Mutations at the interface between a nanobody and the methyltransferase UbiE

The target was the ubiquinone/menaquinone biosynthesis C-methyltransferase UbiE from Eubacteriales: MKVDVKKVKKHWNSVSDSDWYMSLRTDERILKIQENPALAFHPAVFELIKKYMGEVSGKYILLPSSRDNHAAFAFAIMGAKVTSADISERQLENAKTISDRIGLDIEFVCDNTMELEHIKDNVFDLVYTSNGTLSWIDDVTGMYKNIHRVLKNSGYSFMYDVHPFNRPFSGEAWSEPKIIKSYHDVMPDIHWRVQDIINANIMAGLSINELAELPAVDASFWFRHDELIRKSQDELVSINDWTKNPMSALPAWMVLVSKKVSVE

The starting binder was a nanobody of 120 residues: QWQLVESGGGLVQAGGSLRLSCTASGFPVDDRHQGWYRQTAGNEREWVALIRADGIEYYADSVKGRFTISRDNAKNTVYLQMNSLKPEDTAVYYCTATYFGNGRPNQDYWGQGTPVTVSS

Folding the sequences together gives this model.
């Protein structure tokens, strides 16, 4: 399968100014991240970053598709040398405007997330692949080969995305779980299985350090913003009680930590 | 409420053509993947074609070169142009849509199906 770069770029340029993306760029949201950069991450992911990276100050970090750019901003606030890549010039322009306004020094690179051809070899201590990336990747094996290429020896790859066990279920599954699509009946650009992701890392030459299967942080995992404002507090507090939300008996998020093995 | 409505099915002779339509209501087409599955009696549904939100197209080997998927965002409609039809293409054809969600799990929605019969 071959990605048509012009079509992909046109699509992401067209949605960058959407109401949804603009809602992620409000002064209030950016200020919260400035005050506490840990808020850009699932709490367990932030602890894993601390576990494997220690302090990120001075570390070279690549985000190959930083969609809302919150993690990129957070890493830069914590003192990392951040490169944010995206195929969309408009996404990069919007992120650079915010970065300049709040005084961050982030390098923005227009690049294909799967190929990273404008990113140099052996540069990064960490490559962080954020939420919402993998459903757009039709060559996950190729992507991880390029992640391996750009990592320093002993550098880490972190992946954090929706857990594949959620893919077979409808959007109404939180109230009535129903399998509507086989987990095994995969279309590469929509549905990657746990084995596909793990094997892509292994085939790229990355050593698997840890897999974490995490709960949802809050109800925003199951509900759009406009739905959330209509939920009662009892509904919001019980969303991770599997006896009330049966989907919470399954992991919401998957984290995979892998390492480029040092040449001896 | 989100709905998908298929149309364009019918009876056609082998070698003929049909164009299926799938009109979406209640959601924009440009933020989801859309596709076609088909099902013959006694068998599981099989994937036929997919068009991604970014316009990339995929086809099952059995239809490649004969079927074309396309999308008209202005009409909120996805089409399946089926050419050089064979009796083996006889099935109920289902339109699907996968919603990405803004931090939600992907979701698949299905139409009711439109029957296609290809006579020899």
């Amino acid at each position: 399968m071959k990605v048509d770069v012009k079509k992909v770029k046109k699509h992401w340029n067209s949605v960058s100014d959407s109401d949804w993306y603009m809602s992620l760029r409000t002064d209030e949201r950016i200020l919260k991240i400035q005050e506490n950069p840990a808020l850009a991450f699932h709490p367990a992911v932030f602890e894993l970053i601390k576990k494997y990276m220690g302090e990120v100050s001075g570390k070279y970090i690549l985000l190959p598709s930083s969609r809302d750019n919150h993690a990129a901003f957070a890493f830069a606030i914590m003192g990392a040398k951040v490169t944010s890549a995206d195929i969309s010039e408009r996404q990069l322009e919007n992120a650079k405007t915010i970065s300049d306004r709040i005084g961050l020094d982030i390098e923005f690179v227009c690049d294909n997330t799967m190929e990273l051809e404008h990113i140099k070899d052996n540069v990064f201590d960490l490559v962080y692949t954020s939420n919402g990336t993998l459903s757009w990747i039709d060559d996950v094996t190729g992507m991880y080969k390029n992640i391996h290429r750009v990592l320093k020896n002993s550098g880490y790859s972190f992946m954090y995305d929706v857990h594949p066990f959620n893919r077979p279920f409808s959007g109404e599954a939180w109230s009535e779980p129903k399998i509507i699509k086989s987990y095994h009946d995969v279309m590469p650009d929509i549905h990657w299985r746990v084995q596909d992701i793990i094997n892509a890392n292994i085939m790229a030459g990355l050593s698997i350090n840890e897999l974490a299967e995490l709960p949802a942080v809050d109800a925003s995992f199951w509900f759009r913003h406009d739905e959330l404002i209509r939920k009662s507090q009892d509904e919001l507090v019980s969303i991770n009680d599997w006896t009330k939300n049966p989907m919470s008996a399954l992991p919401a998020w998957m984290v995979l930590v892998s390492k480029k093995v040092s040449v001896e | 409420q989100w709905q998908l409505v298929e149309s364009g099915g019918g009876l056609v002779q082998a070698g003929g053509s049909l164009r299926l339509s799938c009109t979406a209501s209640g959601f924009p087409v440009d933020d989801r993947h859309q596709g076609w599955y088909r099902q013959t009696a006694g068998n599981e549904r099989e994937w036929v074609a997919l068009i991604r939100a970014d316009g990339i197209e995929y086809y099952a080997d059995s239809v490649k070169g004969r079927f074309t998927i396309s999308r008209d965002n202005a009409k909120n409609t996805v089409y399946l142009q089926m050419n050089s039809l064979k009796p083996e293409d006889t099935a109920v054809y289902y339109c699907t849509a996968t919603y990405f969600g803004n931090g939600r799990p992907n979701q698949d929605y299905w139409g009711q199906g439109t029957p296609v019969t290809v006579s020899s």

All structures and outcomes described here were predicted by computation, and none came from an experiment. Residues are numbered sequentially along each chain, without an antibody numbering scheme.

The site combined helical target residues, including V8, H11, W20, W136, R167 and F221, with loops bearing G171, K181, D189 and R224. In the starting model, the binder's CDR2 lay against target V8, H11, W136 and D138, while CDR3 reached across W20, N166 to G171, I180, K181 and F221 to R224. Each variant was made from and compared with the parent sequence, meaning the best design up to that point. All mutations were in the binder.

The variant T98L with Q107A was disfavored by the calculation. Binder Q107 had rested against target G171, whereas T98 had no stable partner. The variant could not be placed reliably on the target, so its contacts offered no explanation.

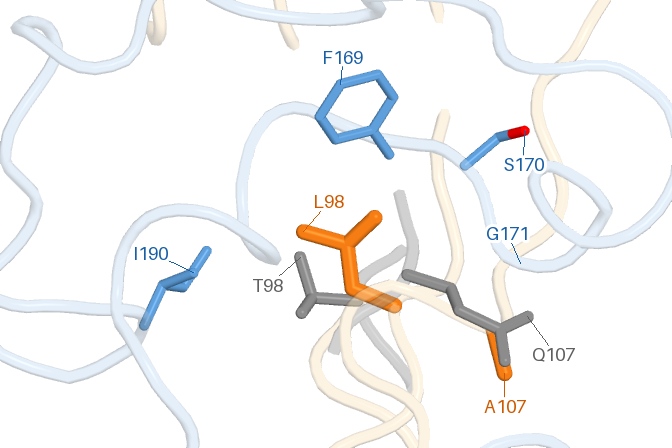
Q107A and T98L are shown near target F169, G171 and I190, with old side chains in gray, new ones in orange and target residues in blue. These views use one predicted model apiece and draw its polar contacts as dashes; a bond that most other predictions lack is treated as absent in the text.

Combining Y58I, N106S and D108L also gave a design that was inferior by the score. The original residues had supplied hydrogen bonds to target D138 and R167 and a salt bridge to K181, respectively. No dependable pose emerged, but isoleucine and leucine side chains cannot make such polar interactions, which may have contributed.

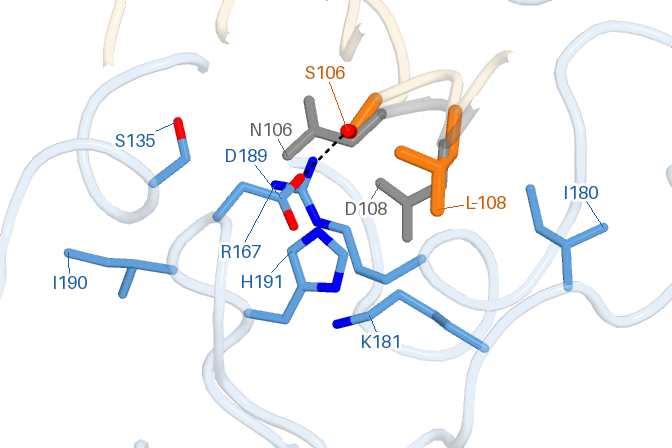
D108L and N106S are shown with target R167, I180 and K181.

F100Y with R104H left the score essentially unchanged. The aromatic ring at binder position 100 moved from target W136 to S135 and I190. H104 exchanged the arginine's broad contact with target F221 to R224 for a hydrogen bond to the S220 backbone, suggesting a roughly even trade. The parent sequence was retained.

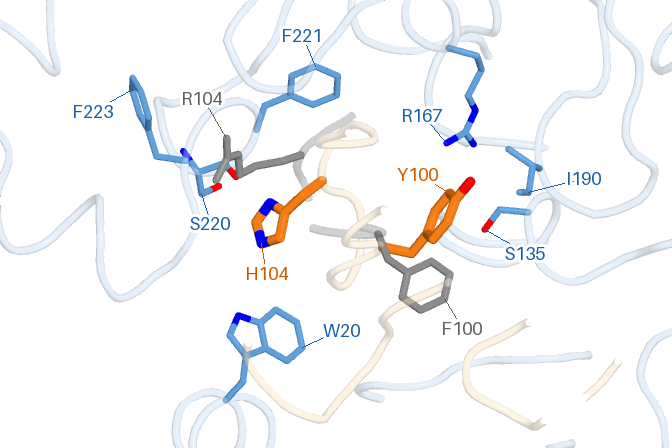
R104H and F100Y appear beside target S135, I190, S220 and F221.

The calculation was similarly indifferent to Y99F with D108N. Neither aromatic residue at binder position 99 engaged the target steadily. N108 stayed against target I180 but lost the salt bridge to K181, while binder T98 gained a hydrogen bond to target D189. The bridge therefore seemed dispensable in this setting.

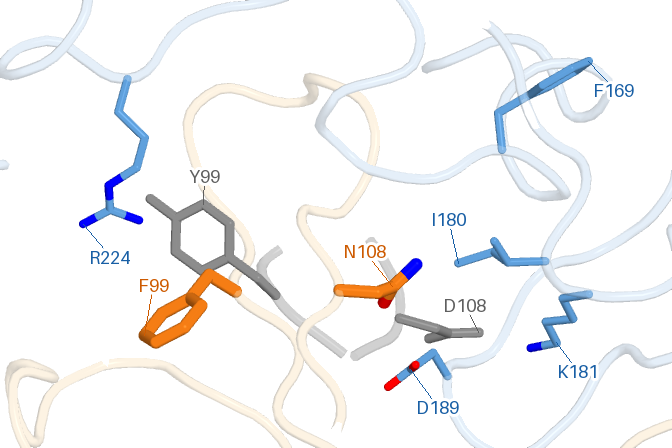
D108N and Y99F are drawn with target I180, K181, D189 and R224.

P105M with N106E was neither favored nor disfavored. Where the proline had met target N166 and F221, methionine lay among F169, F221, W222 and M247 and formed a main-chain hydrogen bond with F221. Binder E106 bonded to target H191 in place of R167. The wider hydrophobic contact brought no net predicted benefit in this pairing.

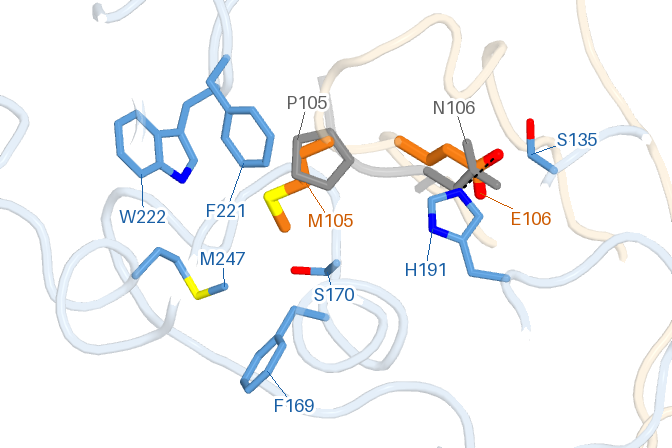
P105M and N106E are shown among target F169, H191, F221, W222 and M247.

E57D with P105N scored about level with the parent sequence. Shortening the acid at binder position 57 removed a marginal contact with target K7, and N105 only grazed target V162 and R167. Since losing the proline's contacts had little effect, they were probably not critical.

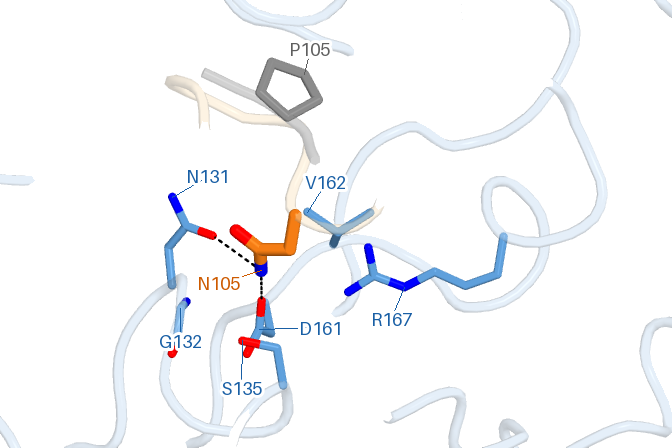
P105N is shown near target V162 and R167, with the old binder superimposed on the new pose.

The calculation disfavored E57L with Y58T, and no reliable binding arrangement was found. Binder E57 had been peripheral, while Y58 had hydrogen bonded to target D138, a distance threonine is probably too short to span. Both variants lacking Y58 had thus fared poorly, although neither changed it alone.

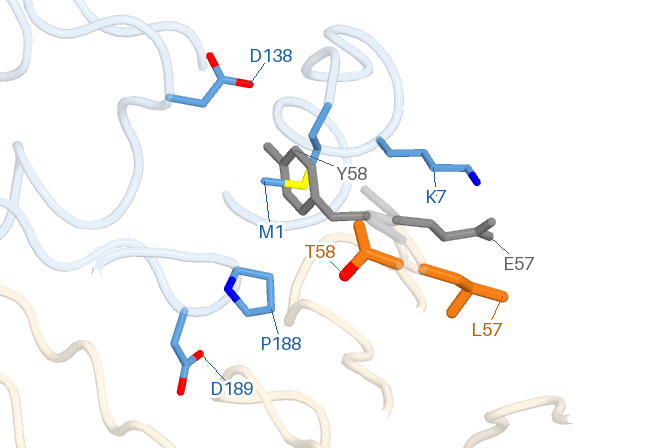
Y58T and E57L appear with target M1, K7 and D138.

N102L with P105L made no appreciable difference to the score. Binder L102 kept the asparagine's contact with target W20, while L105 gave up target N166 and F221 and merely brushed V162. The added hydrophobic surface apparently found little new to cover, and the starting design remained the parent sequence.

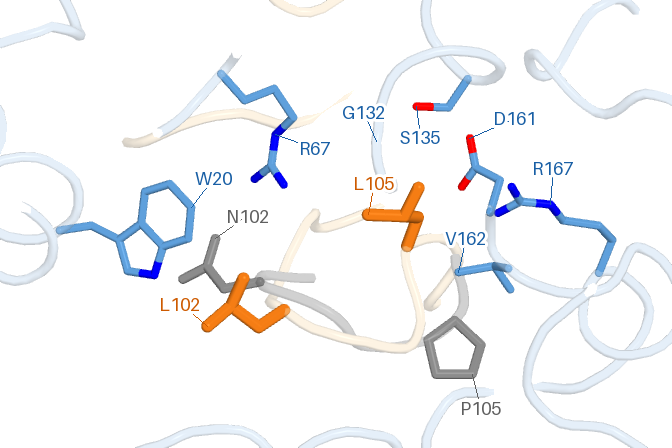
N102L and P105L are drawn beside target W20, V162 and R167.

P105R with N106P was favored by the calculation and became the parent sequence. Binder R105 kept the proline's contacts with target N166 and F221, added W222, and hydrogen bonded to the backbone of N166, S170 and G171. Its main chain also bonded to that of target F221. P106 traded the hydrogen bond to target R167 for packing against V162 and R167, and binder D108 gained a main-chain bond with target G171.

Arginine suits such a site because its long stem can lie along aromatic rings while its tip donates hydrogen bonds to backbone carbonyls. Methionine had reached F221 and W222 without benefit, which pointed to these polar bonds, to stiffening of the loop by P106, or to both.

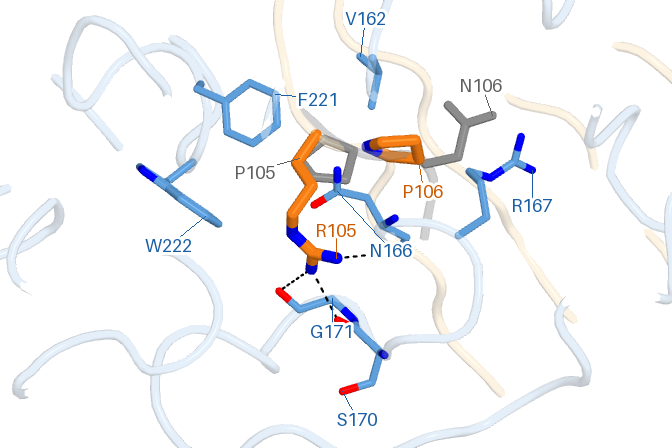
P105R and N106P are shown with target V162, N166, R167, S170, G171, F221 and W222.

Against this new parent sequence, D31K with Y109P was far inferior by the score. Binder D31 had lain against target W136, whereas the lysine only skimmed V15. P109 met target I180 in place of the tyrosine's light contacts with G171, E172 and R224. The pose shifted and binder R105 lost its hold on target F221 and W222, so the damage may have been partly indirect.

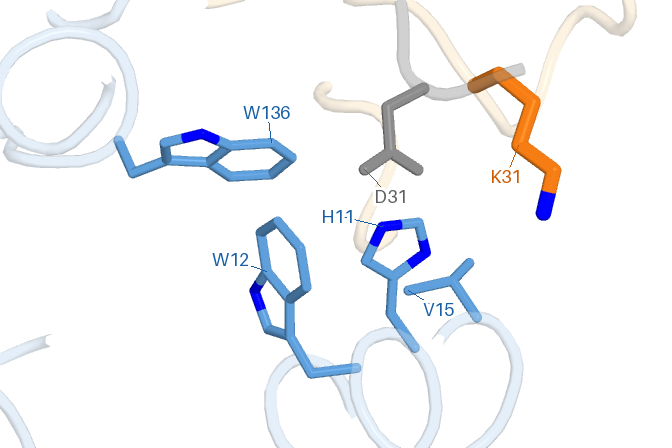
D31K appears near target H11, W12, V15 and W136.

The calculation did not distinguish I56L, F100S and R104N together from the parent sequence. L56 preserved the contact with target V8, but S100 kept only a trace of the phenylalanine's packing against target S135 and R167. N104 replaced packing against target F223 and R224 with hydrogen bonds to the S220 and F223 backbone, perhaps offsetting the missing ring and the lost bond from binder R105 to target N166.

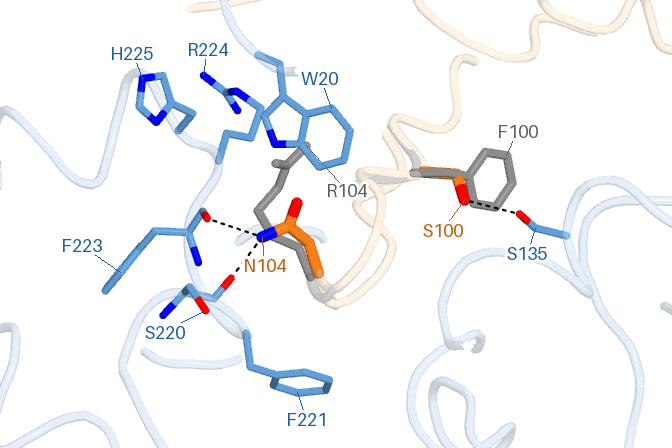
R104N and F100S are drawn with target S135, S220, F223 and R224.

N102E with G103D was also about equal by the score and was not retained. Both positions had been only loosely engaged. E102 now lay against target W20, formed a salt bridge with R67 and hydrogen bonded to Y21, while binder D103 bonded to target N131. The nearness of E102 to the negative charge of target D68, and the cost of stripping water from carboxylates, may have cancelled these gains.

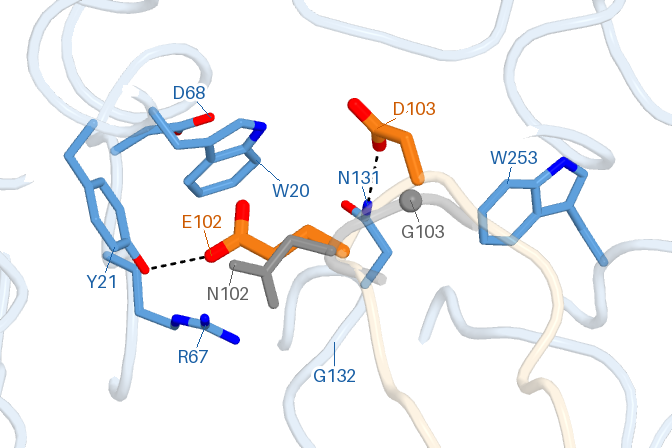
N102E and G103D are shown among target W20, Y21, R67, D68 and N131.

Y99E, Q107L and D108E together proved superior by the score and were carried forward. E99 formed a salt bridge with target R224 where the tyrosine had lacked a steady partner. L107 gave up a hydrogen bond to the target W222 backbone but lay against R224 as well as G171. The longer E108 kept the bonds to target G171 and K181 and added packing against I180 and K181, though it stayed near the like charge of D189. Better matching of this basic surface was a plausible cause, but the mutations were not separated.

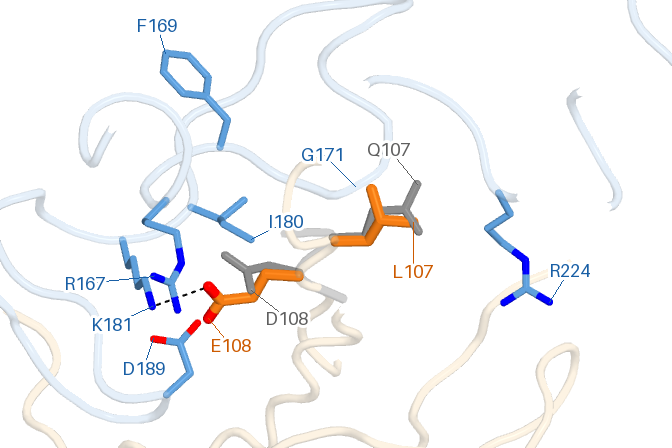
D108E and Q107L appear with target G171, I180, K181, D189 and R224.

H33N with N102P was favored in turn, and both mutations entered the parent sequence. The histidine had contacted target S135, W136 and D189. The smaller N33 hydrogen bonded to D189 alone, and binder F100 gained contact with target W136. P102 stayed against target W20 while giving up hydrogen bonds to D68 and N131. The contacts did not clearly explain the gain, although proline may have helped to preorganize CDR3.

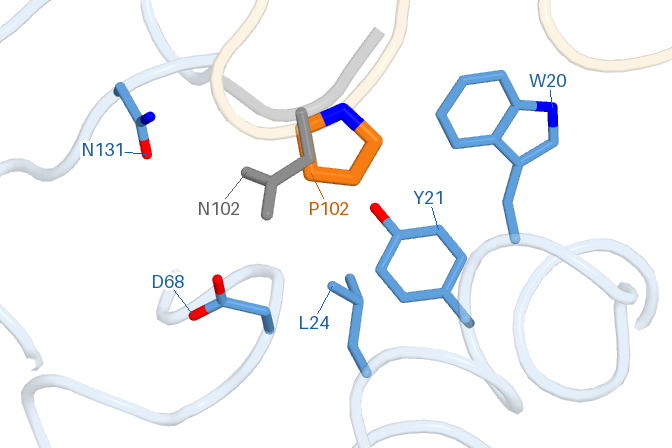
N102P is drawn beside target W20, D68 and N131.

F27W with R104E was strongly disfavored by the calculation. W27 lost the phenylalanine's faint contact with target R224. E104 left target F221, F223 and R224 for a salt bridge with R67 and contacts with W20, N131 and G132. Binder P102 came away from target W20, and binder T98 from target D189, suggesting that the acid found its partner at the expense of the surrounding loop.

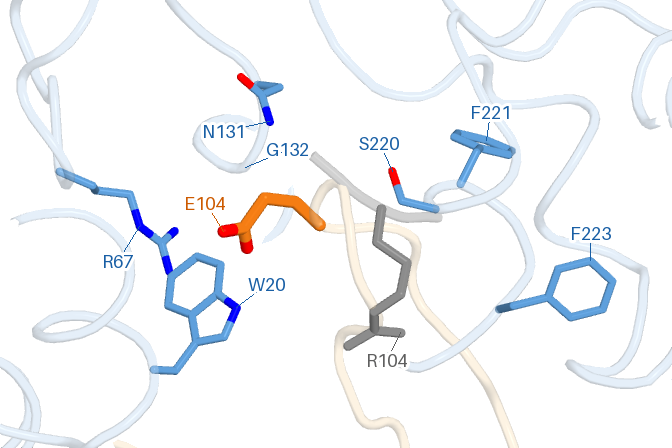
R104E is shown with target W20, R67, N131, F221 and F223.

The combination R52Y, P102W and R105W was far inferior by the score and yielded no trustworthy pose. In the parent sequence, R52 had bonded to the backbone of target W136, P102 had rested on target W20, and R105 had bonded to the backbone of target N166, F169 and S170. Bulky rings probably could not reproduce the arginines' bonding and may have crowded the site.

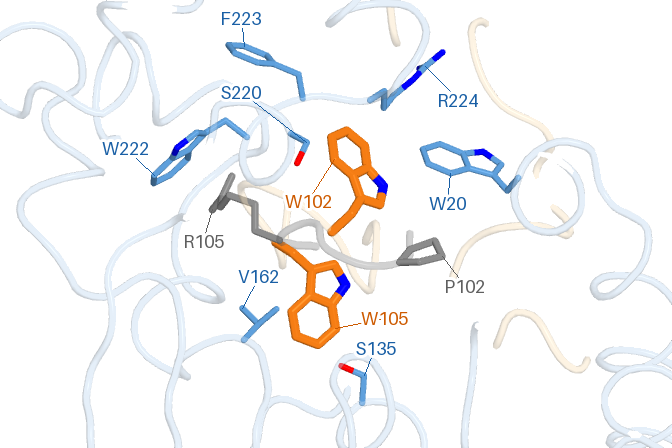
R105W and P102W are shown near target W20, V162 and W222, with the variant superimposed on the earlier design's pose.

The calculation heavily disfavored R104D with R105Y. Like the glutamate before it, D104 abandoned target F221, F223 and R224 to pair with R67. Y105 lay against target N166 and F221, but of the arginine's hydrogen bonds it kept only that to S170. Binder E108 also lost its main-chain bond with target G171. Both acids at position 104 thus seemed to misdirect CDR3, though each came with another mutation.

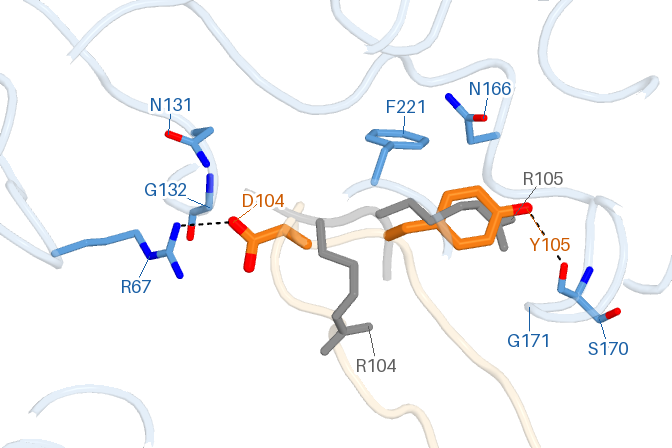
R105Y and R104D appear with target R67, G132, N166, S170 and F221.

The best design overall carried H33N, Y99E, N102P, P105R, N106P, Q107L and D108E. It was far superior to the starting design by the score, and its interface was predicted with moderate confidence.

Its sequence was: QWQLVESGGGLVQAGGSLRLSCTASGFPVDDRNQGWYRQTAGNEREWVALIRADGIEYYADSVKGRFTISRDNAKNTVYLQMNSLKPEDTAVYYCTATEFGPGRRPLEYWGQGTPVTVSS

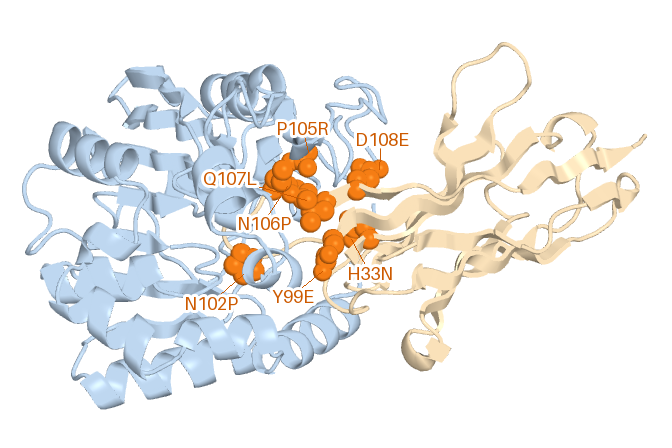
The whole final complex is shown with the target in pale blue, the binder in pale orange and side chains that differ from the start as orange spheres.

Taken together, the predictions favored an interface carried largely by CDR3, although every preference was inferred from combined mutations. At its center was arginine at binder position 105, bonding to the target backbone at N166, F169 and S170 while lying against F221 and W222. Around it, the predictions favored prolines at 102 and 106 against target W20 and V162, leucine at 107 against target G171 and R224, and glutamates at 99 and 108 facing target R224 and K181. Outside CDR3, binder N33, R52 and Y58 supplied hydrogen bonds to target D189, W136 and D138, respectively, and an aliphatic residue at 56 covered target V8.

Binder positions 100 and 104 tolerated some uncharged replacements, and extra contacts alone did not ensure better predicted binding. The predictions argued against an acid at 104, a large aromatic residue at 105 and replacement of Y58, as well as the pairs D31K with Y109P and T98L with Q107A.